Biochemist: The target is a transporter from Alphaproteobacteria, possibly just one domain of it: MGSNRWSVAVQPGFLFNITPKWSVDLGGDVTIYGHNRHGLGGVEVEKDASYTALGWVNYNASDKTMFSAGATASWGGAETVGSIKGADVESTTVRAAWSQMLNPTTQFLMEVGHDVDAQNTFKRDTTLTLRLAKFF

The starting binder is a 118-residue nanobody: QVQLQESGGGLVQPGGSLRLSCAASGSDSSFNTMGWYRQVPGKERELVATIFSGGTTHFADSARGRFTISRGNAKNTVYLQMNNLKPEDTAVYYCWSLFRGPLGFSTWGQGTQVTVSS

This is the structural model for those sequences.
Amino acid sequence: MGSNRWSVAVQPGFLFNITPKWSVDLGGDVTIYGHNRHGLGGVEVEKDASYTALGWVNYNASDKTMFSAGATASWGGAETVGSIKGADVESTTVRAAWSQMLNPTTQFLMEVGHDVDAQNTFKRDTTLTLRLAKFF
Amino acid sequence: QVQLQESGGGLVQPGGSLRLSCAASGSDSSFNTMGWYRQVPGKERELVATIFSGGTTHFADSARGRFTISRGNAKNTVYLQMNNLKPEDTAVYYCWSLFRGPLGFSTWGQGTQVTVSS
Repeated sequence: MGSNRWSVAVQPGFLFNITPKWSVDLGGDVTIYGHNRHGLGGVEVEKDASYTALGWVNYNASDKTMFSAGATASWGGAETVGSIKGADVESTTVRAAWSQMLNPTTQFLMEVGHDVDAQNTFKRDTTLTLRLAKFF
Repeated sequence: QVQLQESGGGLVQPGGSLRLSCAASGSDSSFNTMGWYRQVPGKERELVATIFSGGTTHFADSARGRFTISRGNAKNTVYLQMNNLKPEDTAVYYCWSLFRGPLGFSTWGQGTQVTVSS
């Protein structure tokens, strides 16, 4: 079941074009949640803010082809049901991507990501993502 | 952050010419794809022309052969030369910038009005 609450997110991003071949992308997300007054049994449910940070280093192989390596970290978002607080959600993912412009405004991206545990052990899933994005 | 400022719009008779300029400031935009969109009131914005950082260009069919796009020497300024203007070219013209990385960002300028009428 999805959340039955309003949320507001702030998603800053920054780009640093270092040279014609190299750039650095930084992005983030802070999501703030409203109280869910209609939770189980009428008990108030609260959720702590969620945070995400991500970064990419990008290599411009050509005007249309880019290769990137990066990482994403997320944390926060603990829920409190009545007076009982749940655990924070934490994850870290390393990523590599191939970006190909199909036309000036359409991007194909292939990304491989692998979840890691920065504290103790190498974790868990490897994902392959294919994305087609249209920029306006 | 990239900020875009257009100039060069105005009123012109059919068959005339205008040169639009867009200056980018803030983050180093000289390596971004840049271009122009236009919007006729009540219609969706449409792409007119783009230029990649390496100089590769693309034009909409309605602009091909009449318009040219170029970058300034420092690559943070883009120009749209519009020739043989027709009344259907009347629109607000927006400068546009795209970073094409995995966290792709696009940015719009505030627009400049181009009016082609007798």

How does it sit?

Structural biologist: All the structures and outcomes here are computed, and none has been measured. Numbering runs sequentially along each chain, without an antibody scheme. The binder's CDR3 loop lies across the target's strands, reaching Asp25, Trp56, Gln107 and Arg131, and meets the terminal Phe135 and Phe136. CDR2 covers the target's loop residues Asp63, Lys64 and Pro104, while CDR1 rests by target Asn17.

Biochemist: What's the binding outcome of T33N?

Structural biologist: No meaningful shift is predicted. In CDR1, Thr33 has no steady contact, whereas asparagine hydrogen-bonds to the backbone of target Pro104. That apparently adds little, so the starting design remains the current lead.

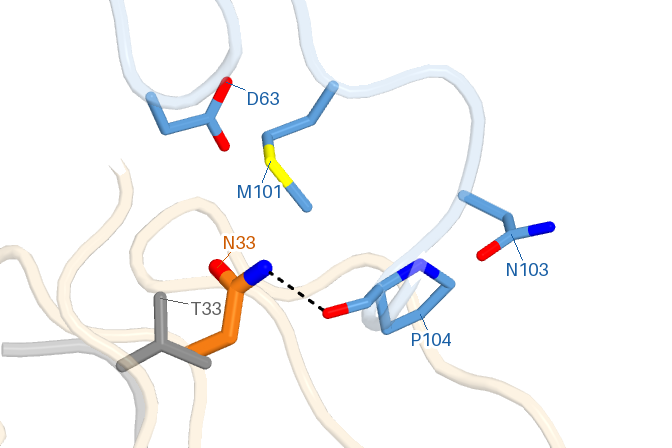
T33N near target Asp63, Met101 and Pro104, with the old side chain gray, the new one orange and target residues blue. The close-ups each come from a single predicted structure, whose polar contacts are dashed; a bond that most other predictions lack is treated as absent in the text.

Biochemist: How does H58E compare with the current lead?

Structural biologist: It probably matches it. This CDR2 glutamate stays against target Pro104 and adds a salt bridge to Lys64. Other contacts come and go, and losing binder Gly101's hydrogen bond to target Gln107 may offset the gains.

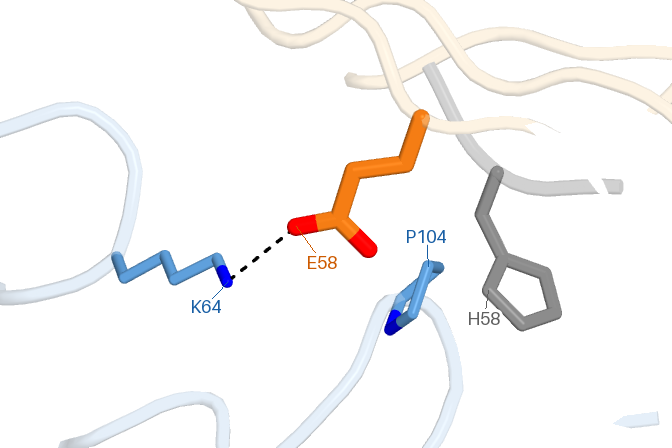
H58E beside target Lys64 and Pro104.

Biochemist: Is F52Y affinity-enhancing, affinity-reducing or neutral?

Structural biologist: Neutral, as modelled. The CDR2 ring loses target Pro104 but still rests against Asp63, Lys64 and Met101, so either aromatic seems to serve.

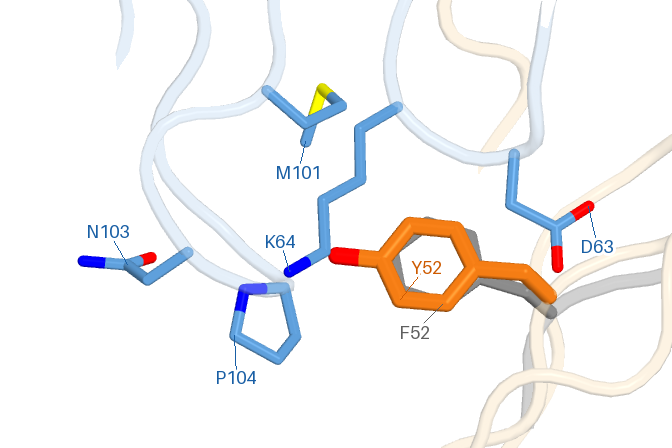
F52Y among target Asp63, Lys64, Met101 and Pro104.

Biochemist: Does G54I/L103Y do anything to binding?

Structural biologist: Yes, it greatly weakens predicted binding. Originally, Gly54 in CDR2 makes a backbone hydrogen bond to target Asp63, and Leu103 in CDR3 touches target Asp25, Leu54 and Trp56. This candidate has no reliable pose. Added bulk could be responsible, but neither replacement can be singled out.

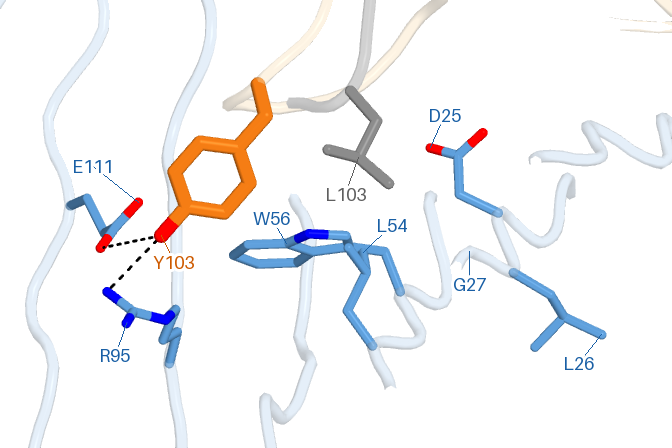
L103Y near target Asp25, Leu54 and Trp56.

Biochemist: How would P102R change engagement?

Structural biologist: It weakens modelled engagement. Pro102 in CDR3 lies against target Trp56, Ser68 and Leu109, its backbone bonded to Arg131. Arginine gains a salt bridge to target Glu111 but approaches the positive Arg131, and binder Phe31 and Phe99 lose contacts. Repulsion or an altered loop shape may outweigh the bridge.

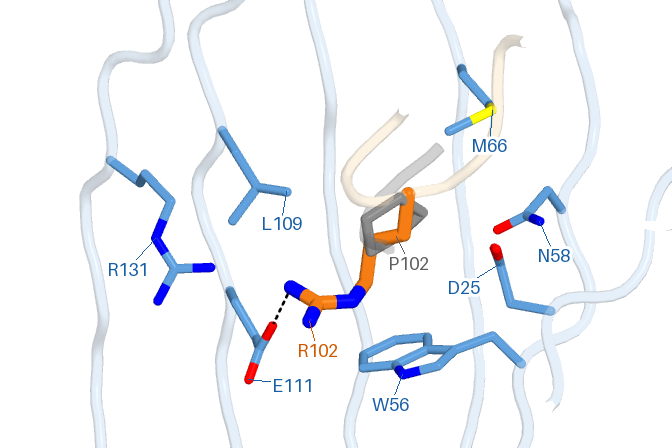
P102R with target Trp56, Glu111 and Arg131.

Biochemist: Is binding lower or higher after F31L/F105Y?

Structural biologist: Higher, by prediction, and this candidate becomes the current lead. In CDR1, Leu31 keeps target Asn17 and Pro20 but gives up Thr19. In CDR3, Tyr105 grazes target Phe135, where phenylalanine had no steady contact. Binder Asp28 and Arg100 gain hydrogen bonds to target Asn17 and Ser99, respectively. This comparison cannot divide the credit between the replacements.

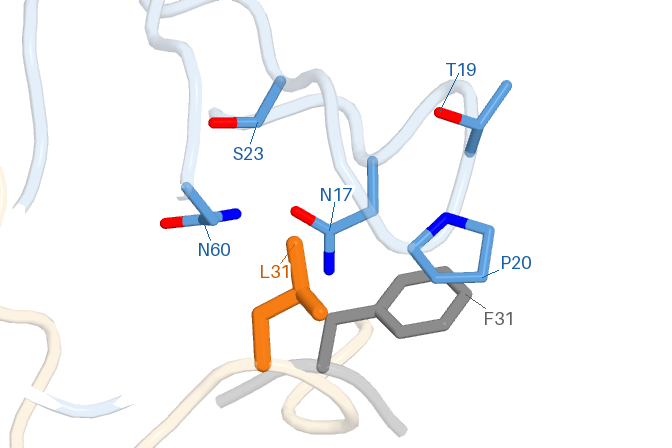
F31L beside target Asn17, Thr19 and Pro20.

Biochemist: What comes of H58D?

Structural biologist: No meaningful computed shift, so the current lead stands. Aspartate touches target Pro104 as histidine does, and binder Thr56 gains packing against target Asp63. Neither acid offers an evident advantage here.

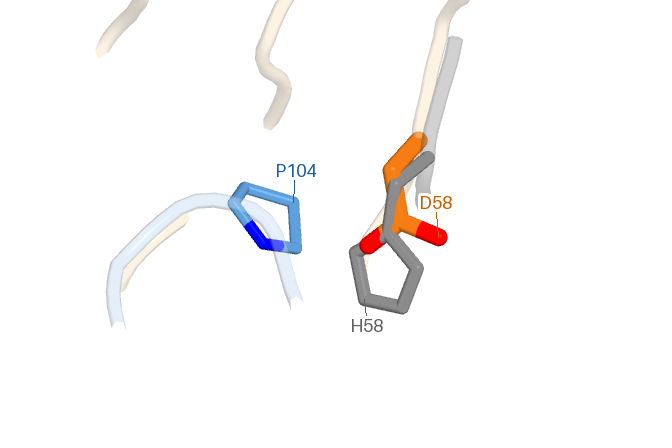
H58D next to target Pro104.

Biochemist: How does S53E/R100K fare against the current lead?

Structural biologist: It probably performs about the same, and isn't kept. Ser53 in CDR2 only brushes target Asp63, while glutamate hydrogen-bonds to Asn60. In CDR3, lysine retains arginine's bond to target Asn60 and its packing against Met66 and Met101, but loses the bonds to the Ser62 and Asp63 backbones. Gains and losses may cancel.

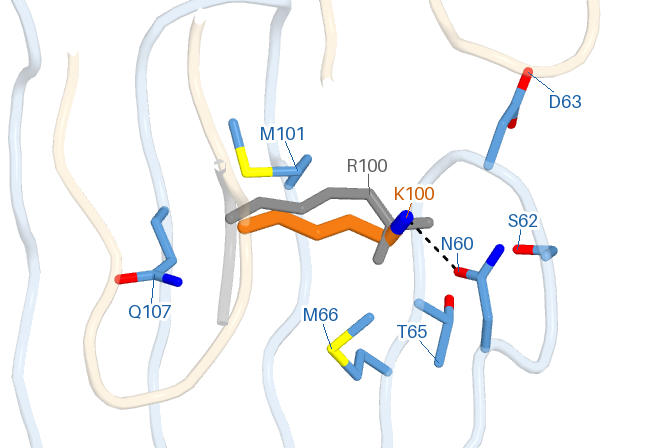
R100K among target Asn60, Asp63, Met66 and Met101.

Biochemist: How would you classify P102G?

Structural biologist: Strongly affinity-reducing, in the prediction. Proline sits against target Trp56 and Ser68, whereas the glycine candidate cannot be placed confidently. Removing the ring plausibly costs both packing and loop rigidity.

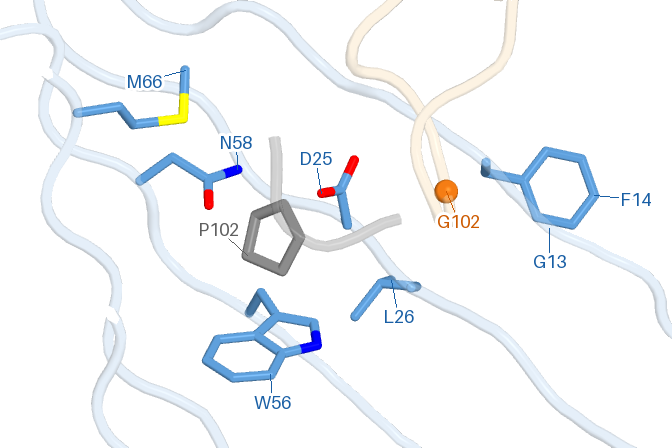
P102G laid onto the earlier design's pose, near target Asp25, Trp56 and Asn58.

Biochemist: Does G101K affect binding at all?

Structural biologist: Yes, it is expected to weaken it sharply. Gly101 in CDR3 hydrogen-bonds through its backbone to target Gln107, and with lysine no dependable pose emerges. Perhaps the loop has no room for a long side chain.

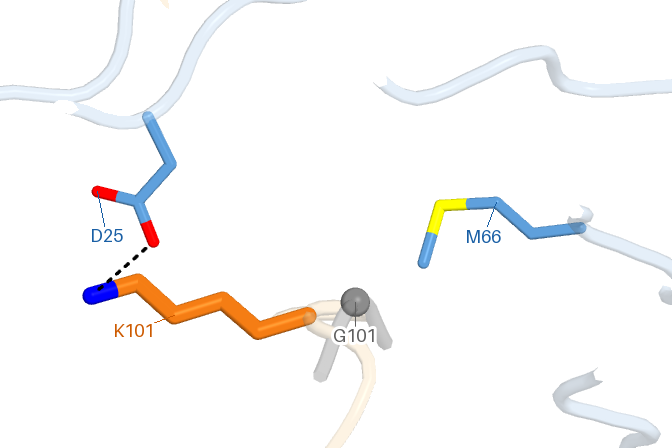
G101K near target Asp25 and Met66.

Biochemist: What would G104P do to engagement?

Structural biologist: It strengthens predicted engagement and joins the current lead. The binder's Gly104, in CDR3, only skims target Phe135, while proline packs against both Arg131 and Phe135. Binder Phe99 also gains target Met66. Better packing and a stiffer loop may outweigh the hydrogen bonds lost by binder Arg100 and Ser106.

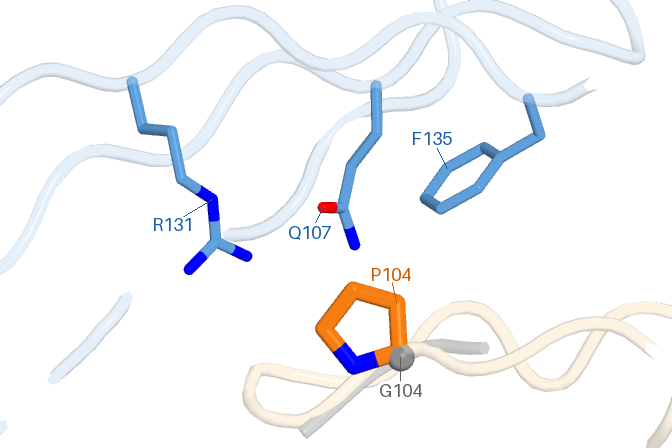
G104P beside target Arg131 and Phe135.

Biochemist: Is binding higher or lower with P102L?

Structural biologist: Much lower, as computed. Proline's fit against target Trp56 and Ser68 gives way to an uncertain pose. With arginine and glycine also losing, the ring's shape seems to matter more than hydrophobicity alone.

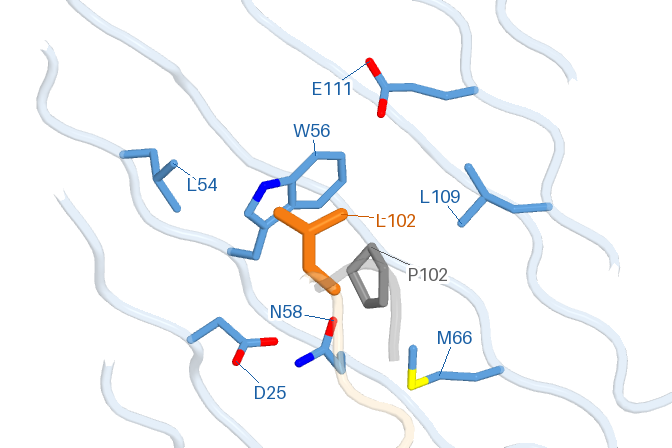
P102L near target Leu54, Trp56 and Leu109.

Biochemist: What's the outcome of L31F?

Structural biologist: A predicted reduction. Restoring phenylalanine regains target Thr19 alongside Asn17 and Pro20, so the contacts don't explain the loss. Because binder Tyr105 stays, this isolates a preference for Leu31 in the current lead.

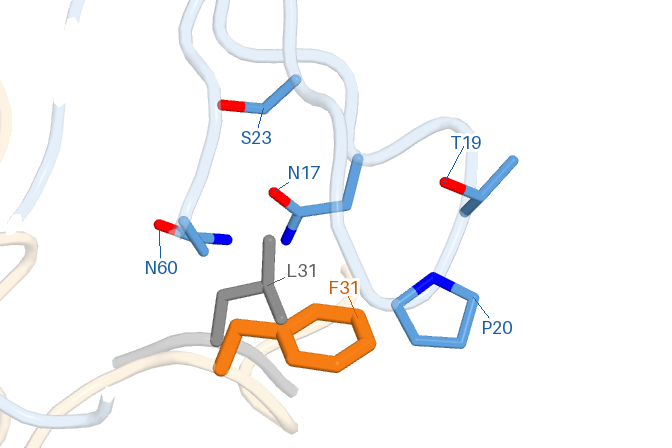
L31F with target Asn17, Thr19 and Pro20.

Biochemist: How do you rate S30L/L98F against the current lead?

Structural biologist: It probably underperforms. In CDR1, Leu30 packs against target Asn17, which serine hardly reaches. In CDR3, Phe98 keeps leucine's contact with target Phe135 and adds Met101. These gains don't account for the decline, and either replacement could be responsible.

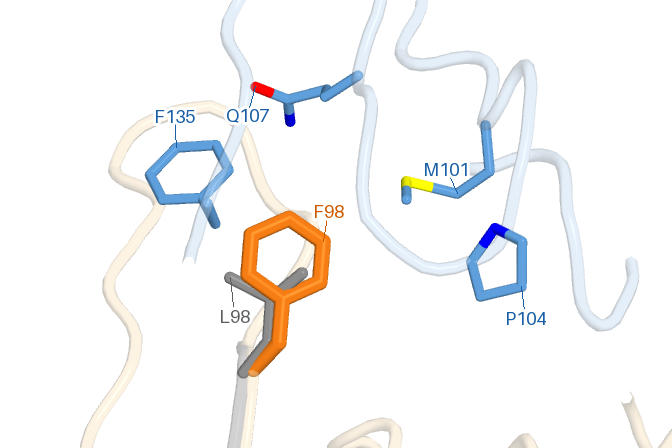
L98F near target Met101 and Phe135.

Biochemist: Does G101R count as enhancing, reducing or neutral?

Structural biologist: Strongly reducing for modelled affinity. Glycine's backbone bonds to target Gln107, but arginine, like lysine, leaves no trustworthy pose. Size, positive charge or a backbone shape suited to glycine could each explain that.

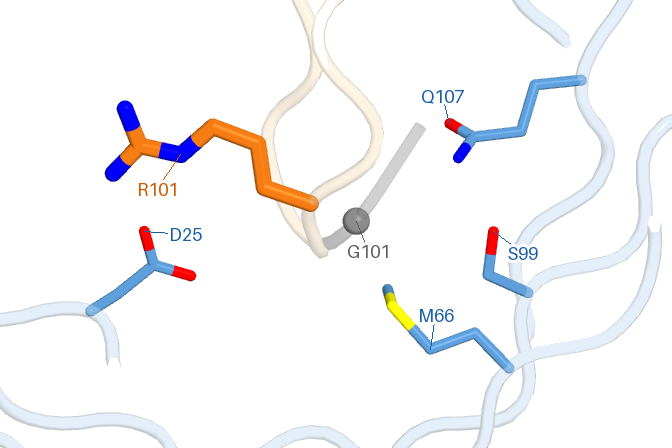
G101R among target Asp25, Met66, Ser99 and Gln107.

Biochemist: Does F52H make any difference?

Structural biologist: Yes, it weakens computed binding. Phenylalanine touches target Asp63, Lys64, Met101 and Pro104. Histidine keeps only Asp63, and binder Gly55 loses its backbone bond to that residue. Since tyrosine is tolerated, the site seems to prefer a larger, more hydrophobic ring.

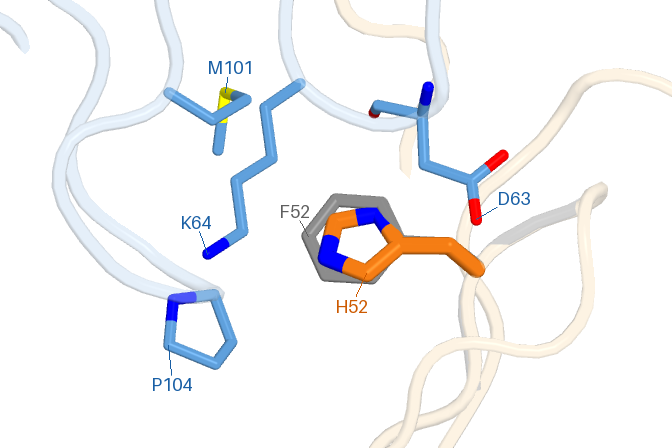
F52H among target Asp63, Lys64, Met101 and Pro104.

Biochemist: How would L103R alter engagement?

Structural biologist: It strengthens engagement in the prediction and is carried forward. Leucine merely rests against the target's acidic Asp25, whereas arginine forms a salt bridge with it and still packs against Leu54 and Trp56. A long aliphatic stem with a charged tip appears to suit this mixed patch.

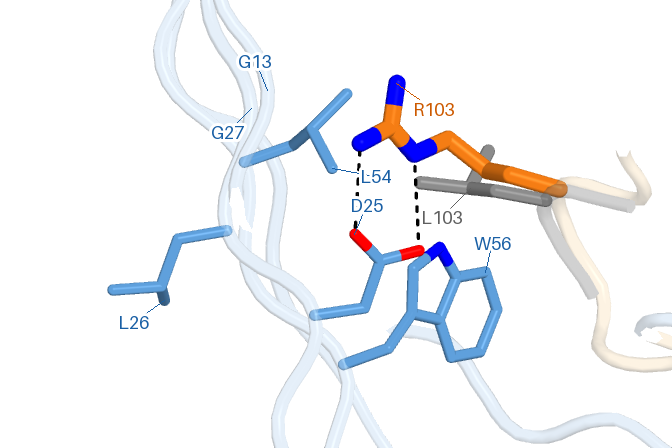
L103R beside target Asp25, Leu54 and Trp56.

Biochemist: On this current lead, is binding lower or higher after T33N?

Structural biologist: Neither; predicted binding is essentially the same, so threonine stays. Asparagine lightly touches target Met101 and Pro104, where threonine has no steady partner, and binder Leu98 gains target Met101, apparently to little effect.

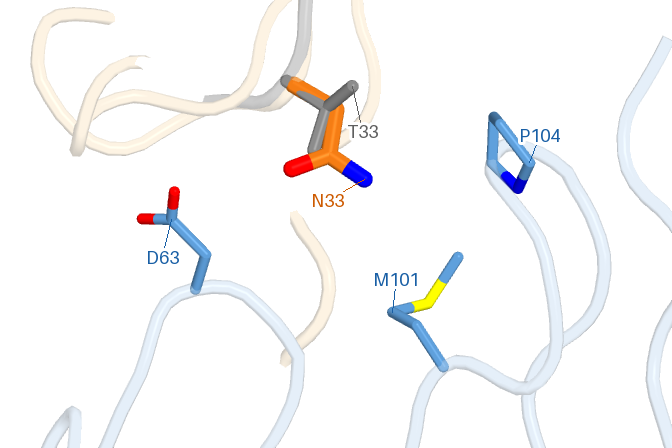
T33N near target Asp63, Met101 and Pro104.

Biochemist: Which design is best overall?

Structural biologist: The one carrying F31L/L103R/G104P/F105Y. It is predicted to bind far better than the start, with moderate confidence in the modelled interface. Its sequence is: QVQLQESGGGLVQPGGSLRLSCAASGSDSSLNTMGWYRQVPGKERELVATIFSGGTTHFADSARGRFTISRGNAKNTVYLQMNNLKPEDTAVYYCWSLFRGPRPYSTWGQGTQVTVSS

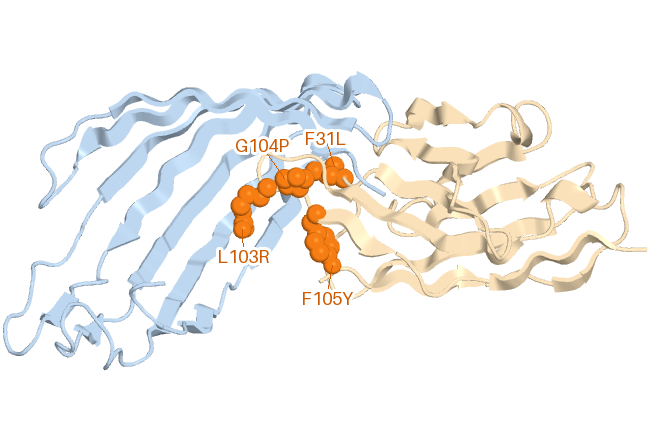
The whole final complex, with the target pale blue, the binder pale orange and side chains that differ from the start as orange spheres.

Biochemist: What does this target want from a binder?

Structural biologist: The predictions favor a precisely shaped CDR3. That means Gly101 bonded to target Gln107, Pro102 against target Trp56 and Ser68, Arg103 paired with target Asp25, and a proline at binder position 104 against target Arg131 and Phe135. Binder Arg100 reaches target Asn60 and Met66, and lysine appears tolerable there, at least alongside S53E. Binder Trp96 and Trp108 hold target Phe136, though no candidate varies them.

Outside CDR3, they favor leucine over phenylalanine at binder position 31, and phenylalanine or tyrosine at 52, with neighboring CDR2 residues hydrogen-bonding to target Asp63. Binder positions 33 and 58 seem indifferent to the replacements tried, and Tyr105's own contribution is unresolved.

They disfavor long basic side chains at binder position 101, replacing Pro102, histidine at 52, and the pairs G54I/L103Y and S30L/L98F. Extra contacts alone are a poor guide: the predictions favor matching the target's local chemistry while preserving the Gly101 and Pro102 stretch of the binder's loop.